Q: What surface of the target does this binder cover?

A: A mostly helical face of an ABM domain-containing protein from Pseudomonas furukawaii, where leucines lie among glutamates and arginines. The binder is a nanobody.

Q: The target sequence is: MARFRVRAEYLEELLLLLAELAERSRQEPGCLEYGYYQSVDDPLAFSSFESWRTPADEVAHWQATHVRQALVRVAPMLHAAPEIVRAARIA

The starting binder is: QVQLQESGGGLVQPGGSLRLSCAASGSLSSSTAMGWYRQAPGKQRELVAAITSGGRTNYADSVKGRFTISRDNAKNTVYLQMNSLKPEDTAVYYCTASDLDYLESYWGQGTQVTVSS

Structure prediction before any mutation:
């Protein structure tokens, strides 16, 4: 899971970019779920939810060219680096 | 470079329908999302509908059930079918594209939609 806040002037550009990034990420081996969510209370606040079959599949995701290129494009759009939380399902 | 050209706007009565088209000239990668924004006088521009390269759609709550976005990837064209139009739908409608592989965003010049008696 990632949490991040976009600078207001980039909101419009970010929405379609995240939609397409999620589309490409869902096609990766071992991707079970992948989505971006906009906060209902703060339209500039976003979260990702991701589920991977194995930890190795998640590592491969972060090494993928489309992810690395997207992160370069997104970095100047954000107020700060995303907060990353990695968790195992317990329920 | 890629240019987006909207067409199909115009004047329509409440309850009527319009179909917007947006054609891209130039090369878009196969990893391109396309969509429609609108801006009414005195309001902020808002997302109306988006469609991914794989066909996954997203709509603003205010247009769900009335508007349908679709695309023809062979023609690099996105469509917005607008049914049951309301005066509140009056706005300039902008086509947009976000190309993940070429790392570019594109915007059309806009087409006016006016819903009035």

How should I read the results?

A: Every structure and binding outcome here is computed, not measured. Numbering runs sequentially along each chain rather than by an antibody scheme. Each mutant is compared with the working design, the best so far.

Q: Is the mutant with tyrosine in place of Ala50, in CDR2, worse at binding than the starting design?

A: No, it is predicted to be better. Alanine meets only the target's Leu16, while the ring also reaches Ala19, probably burying more nonpolar surface. Tyr50 enters the working design.

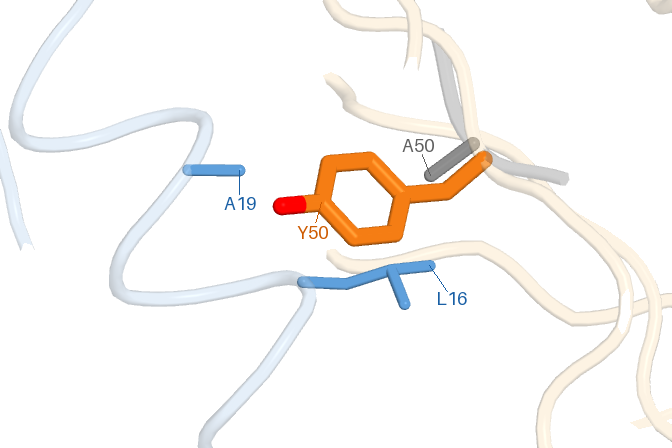
Tyrosine in place of binder Ala50 near target Leu16 and Ala19, with the old side chain gray, the new orange and the target's residues blue. Dashes in these pictures mark polar contacts in a single prediction; the text goes by what most predictions agree on, which may be fewer bonds.

Q: Is arginine in place of Asn58, in CDR2, worth it?

A: Probably, as a gain in binding is predicted. Asparagine has no lasting target contact, whereas the longer arginine hydrogen-bonds to Gln38 on a target strand. Arg58 is kept.

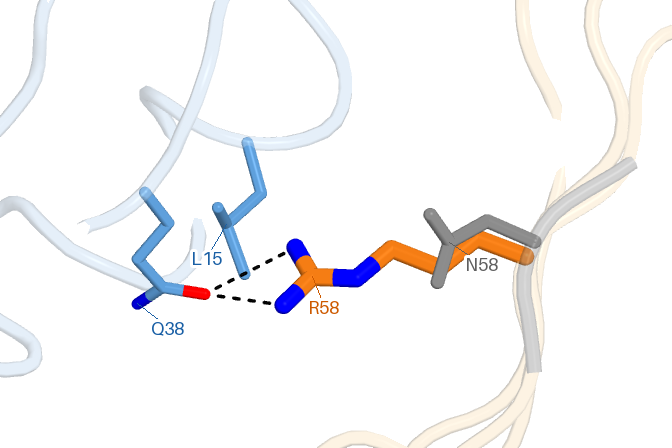
Arginine in place of binder Asn58, near target Leu15 and Gln38.

Q: What's the likely effect of glycine in place of Ala33, in CDR1?

A: Likely a large loss, with no reliable bound arrangement predicted. Alanine rests against the target's Leu16, and removing its methyl may leave a gap and loosen the loop.

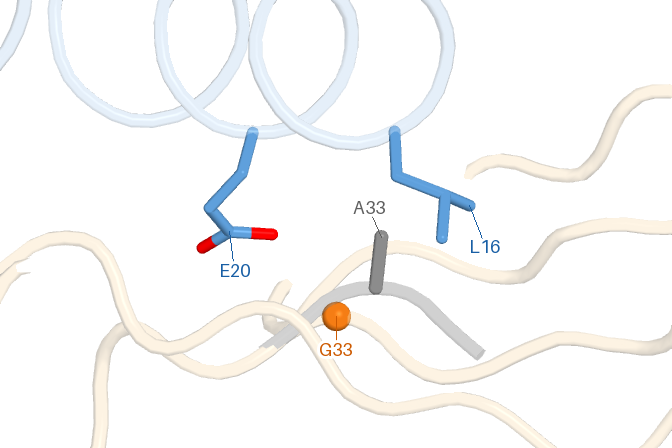
Glycine in place of binder Ala33, near target Leu16 and Glu20.

Q: With glycine in place of Tyr50, which way would binding move?

A: Sharply downward, most likely. Glycine loses the target's Ala19 and only grazes Leu16. The binder shifts, making new contacts with target Glu12 and Glu20 but losing hydrogen bonds to both, so the ring may help seat it.

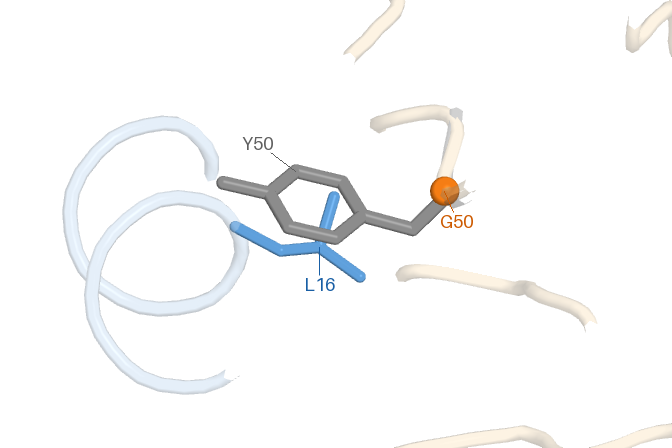
Glycine in place of binder Tyr50 near target Leu16, with the old binder overlaid on the new pose.

Q: Does threonine in place of Ser31, in CDR1, sacrifice binding strength?

A: Yes, predicted strength falls. Serine hydrogen-bonds to the target's Arg24, while threonine lies against Glu20 instead, apparently a poor exchange.

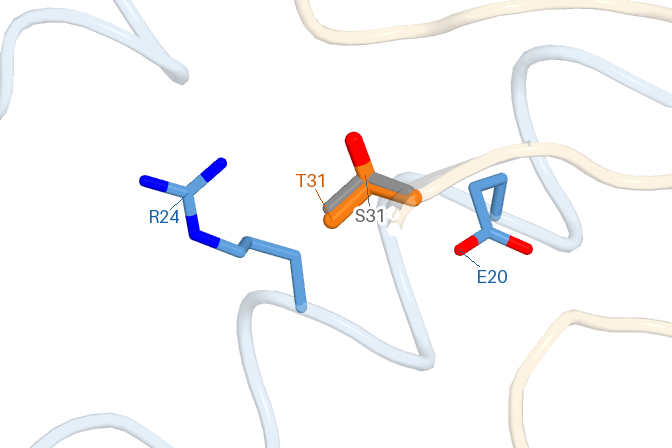
Threonine in place of binder Ser31, near target Glu20 and Arg24.

Q: Does arginine in place of Thr52, in CDR2, give better affinity?

A: No, far poorer affinity is expected, and the complex becomes uncertain. Threonine fits against the target's Ala19 and Glu23, hydrogen-bonding to the latter. Arginine suits the charge but is probably too bulky.

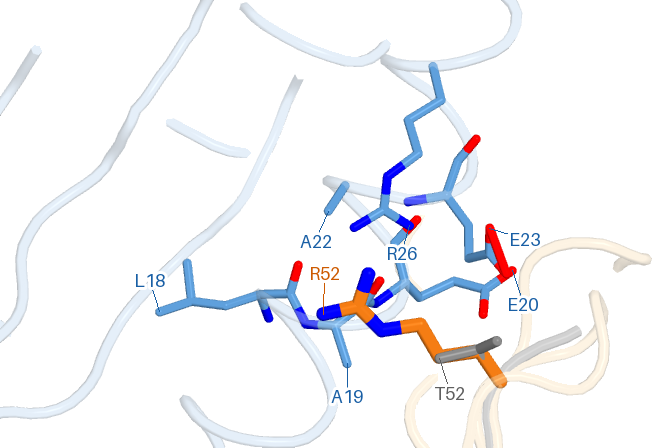
Arginine in place of binder Thr52, overlaid on the earlier pose near target Ala19, Glu20 and Glu23.

Q: Is the mutant with serine in place of Ala33 worse than the working design?

A: Yes, it is predicted to be worse. Serine still touches the target's Leu16 and adds a hydrogen bond to its backbone. The contacts don't explain the drop, though burying a hydroxyl can be costly.

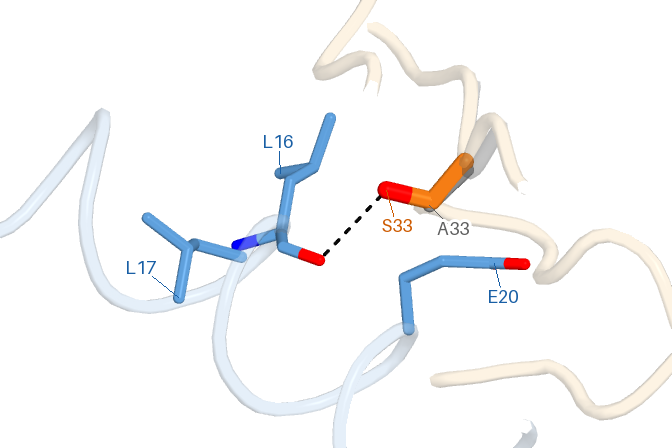
Serine in place of binder Ala33, near target Leu16, Leu17 and Glu20.

Q: Is tyrosine in place of Ser98, in CDR3, worth trying?

A: Probably, since binding is predicted to rise. Serine touches the target's Leu16 and hydrogen-bonds to Arg73. Tyrosine bonds to Glu13 instead and spreads across Glu13, Leu16 and Leu17, while binder Leu100 also reaches Leu17. That coverage seems to outweigh hydrogen bonds lost elsewhere, and Tyr98 joins the working design.

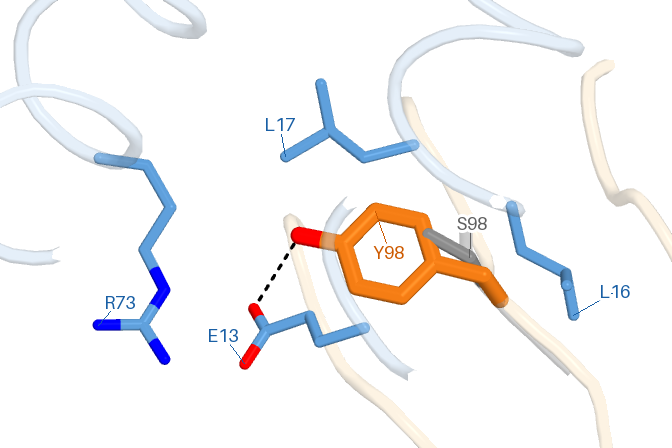
Tyrosine in place of binder Ser98, near target Glu13, Leu16, Leu17 and Arg73.

Q: What should I expect from valine in place of Thr32, in CDR1?

A: Likely no real change. Either residue hydrogen-bonds to the target's Glu20 through its own backbone, so the hydroxyl looks dispensable. Thr32 stays.

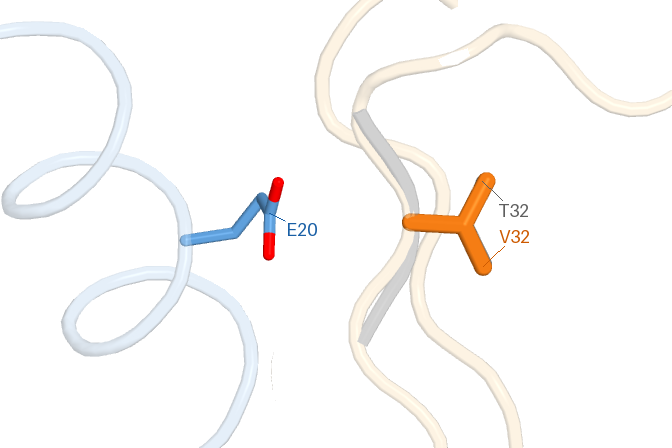
Valine in place of binder Thr32, near target Glu20.

Q: Suppose the working design acquires phenylalanine in place of Tyr98. Where does binding go?

A: Probably nowhere. The hydrogen bond to the target's Glu13 disappears, but the ring still covers Glu13, Leu16 and Leu17, suggesting that packing matters more. Tyr98 stays.

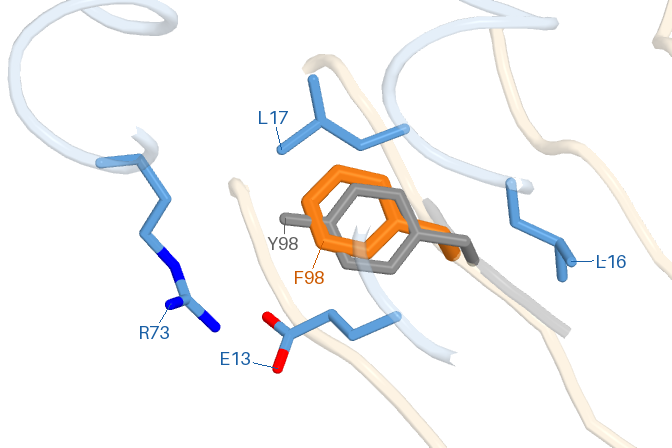
Phenylalanine in place of binder Tyr98, near target Glu13, Leu16 and Leu17.

Q: Does arginine in place of Ser53, in CDR2, cost binding strength?

A: Yes, a great deal is predicted to go, and no dependable pose emerges. Serine holds the target's Glu20 with both backbone and side-chain hydrogen bonds, a close arrangement that arginine probably cannot fit.

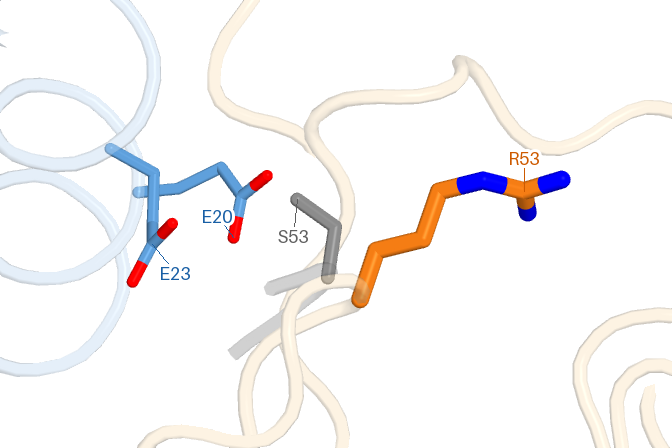
Arginine in place of binder Ser53, overlaid on the earlier pose near target Glu20 and Glu23.

Q: Does asparagine in place of Leu100, in CDR3, improve affinity?

A: No, predicted affinity is much poorer, and the binder's placement is in doubt. Leucine nestles among the target's Leu17, Glu20, Leu21 and Arg24. A polar amide presumably suits those leucines and side-chain stems badly.

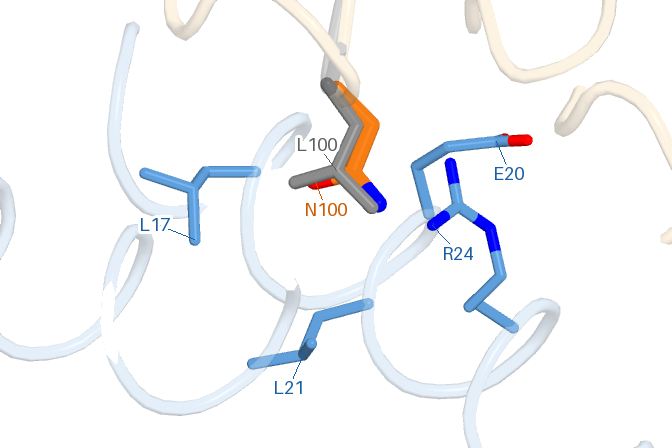
Asparagine in place of binder Leu100, overlaid on the earlier pose near target Leu17, Glu20, Leu21 and Arg24.

Q: Does the mutant with tyrosine in place of Ser31 bind less well?

A: No, it is predicted to be equivalent. The hydrogen bond to the target's Arg24 goes, but tyrosine lies along Glu20 and Arg24 and bonds to Gln27, perhaps compensating as threonine cannot. Ser31 stays.

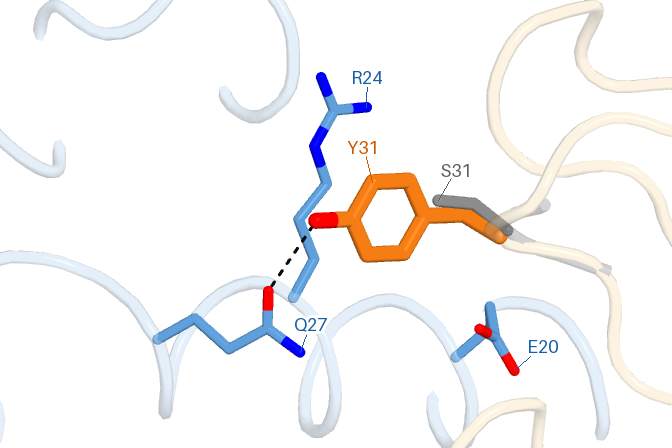
Tyrosine in place of binder Ser31, near target Glu20, Arg24 and Gln27.

Q: Would arginine in place of Gly54, in CDR2, pay off?

A: Probably not; binding is predicted to fall steeply. Glycine just brushes the target's Glu23, while arginine presses on Glu23 and Gln27. Farther off, binder Arg45 loses its salt bridge to target Glu12, and binder Tyr98 its bond to Glu13, so the bulk may disturb the wider fit.

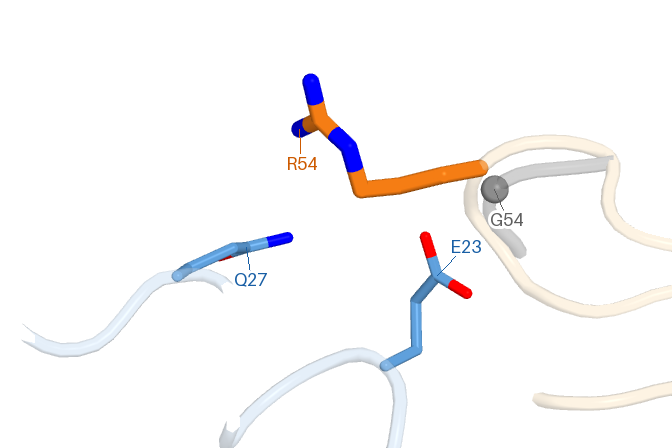
Arginine in place of binder Gly54, near target Glu23 and Gln27.

Q: What's the likely effect of isoleucine in place of Thr96, at the base of CDR3?

A: Likely a loss in binding. Isoleucine meets the target's Leu16, which threonine hardly reaches, but binder Tyr98 loses its bond to Glu13 and binder Leu100 leaves Leu17. The larger side chain may nudge the loop aside.

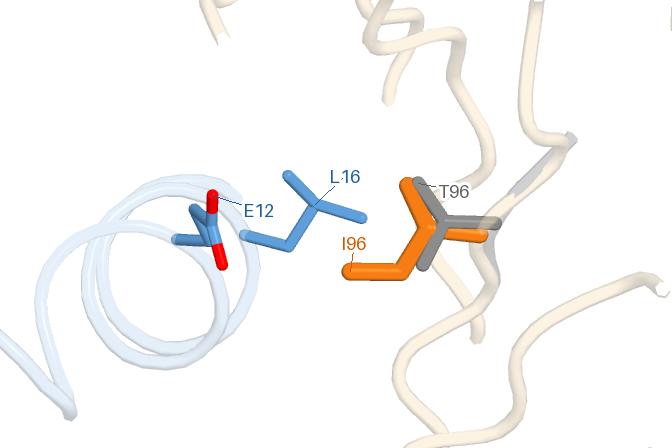
Isoleucine in place of binder Thr96, near target Glu12 and Leu16.

Q: With asparagine in place of Tyr98, which direction does binding take?

A: Downward, most likely. Asparagine still touches the target's Leu16 and Leu17 and hydrogen-bonds to Arg73 and the Glu13 backbone, but no longer packs against Glu13. Polar contacts seem unable to replace the ring.

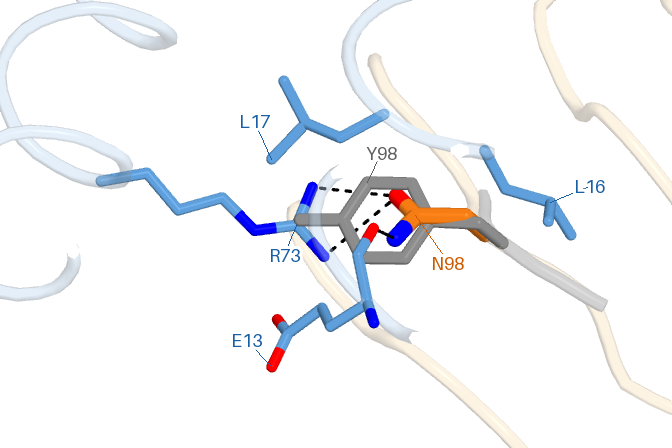
Asparagine in place of binder Tyr98, near target Glu13, Leu16, Leu17 and Arg73.

Q: Does alanine in place of Tyr50 sacrifice strength?

A: Yes, the prediction is weaker binding. Restored alanine misses the target's Ala19 and scarcely meets Leu16, so the ring appears useful even with Arg58 and Tyr98 in the binder.

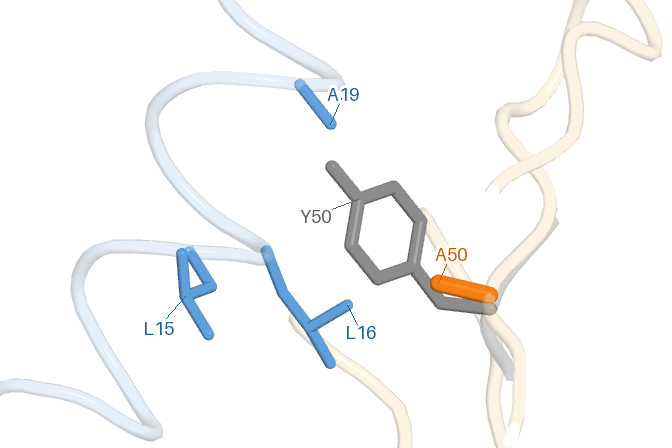
Alanine in place of binder Tyr50, near target Leu15, Leu16 and Ala19.

Q: Does arginine in place of Tyr98 give better affinity than the working design has?

A: No, far poorer affinity is predicted, without a convincing complex. It could pair with the target's Glu13, but would probably put positive charge against Leu16 and Leu17, where tyrosine lies, and near Arg73.

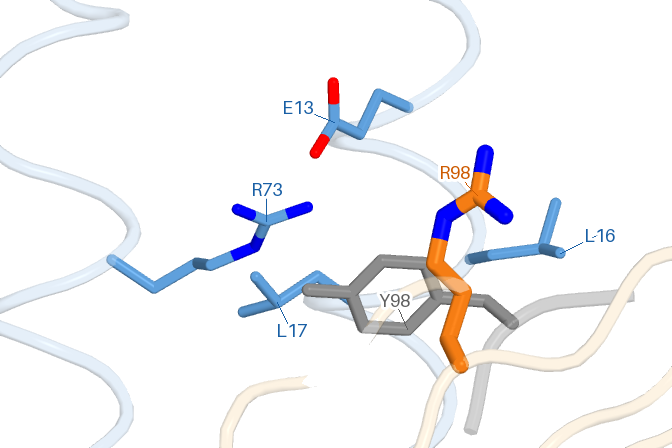
Arginine in place of binder Tyr98, overlaid on the earlier pose near target Glu13, Leu16, Leu17 and Arg73.

Q: Is the mutant with aspartate in place of Tyr50 worse at binding?

A: Yes, it is predicted to be far worse. Aspartate touches the target's Leu16 but not Ala19, probably burying a charge. Binder Arg56, Arg58 and Tyr98 also lose polar links to target Glu23, Gln38 and Glu13, respectively.

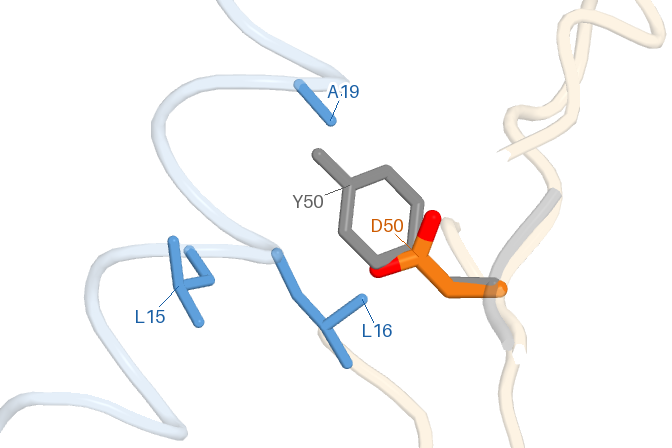
Aspartate in place of binder Tyr50, near target Leu15, Leu16 and Ala19.

Q: Which design is best overall?

A: The one carrying Tyr50, Arg58 and Tyr98, predicted to bind far better than the start, with a confidently modelled interface: QVQLQESGGGLVQPGGSLRLSCAASGSLSSSTAMGWYRQAPGKQRELVAYITSGGRTRYADSVKGRFTISRDNAKNTVYLQMNSLKPEDTAVYYCTAYDLDYLESYWGQGTQVTVSS

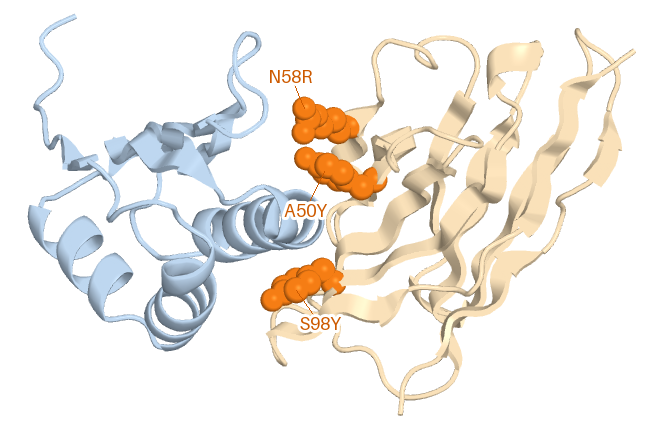
The final complex, with the target pale blue, the binder pale orange and side chains that differ from the start as orange spheres.

Q: What does this target want from a binder?

A: The predictions favor nonpolar cover for the target's Leu16, Leu17, Ala19 and Leu21. The binder supplies it with tyrosine at 50, tyrosine or phenylalanine at 98, alanine at 33 and leucine at 100.

Around that core, they favor small hydrogen-bonding residues, binder Thr52 and Ser53, against target Glu23 and Glu20, and a long Arg58 to reach Gln38. Binder Arg45, Arg56 and Asp101 form modelled salt bridges with target Glu12, Glu23 and Arg24, though no mutation tests them directly. Binder position 31 accepts serine or tyrosine, and 32 accepts threonine or valine.

The predictions argue against shrinking the core side chains or making them polar or charged, against threonine at 31 and isoleucine at 96, and against arginine at 52, 53 or 54, however inviting the target's nearby glutamates look.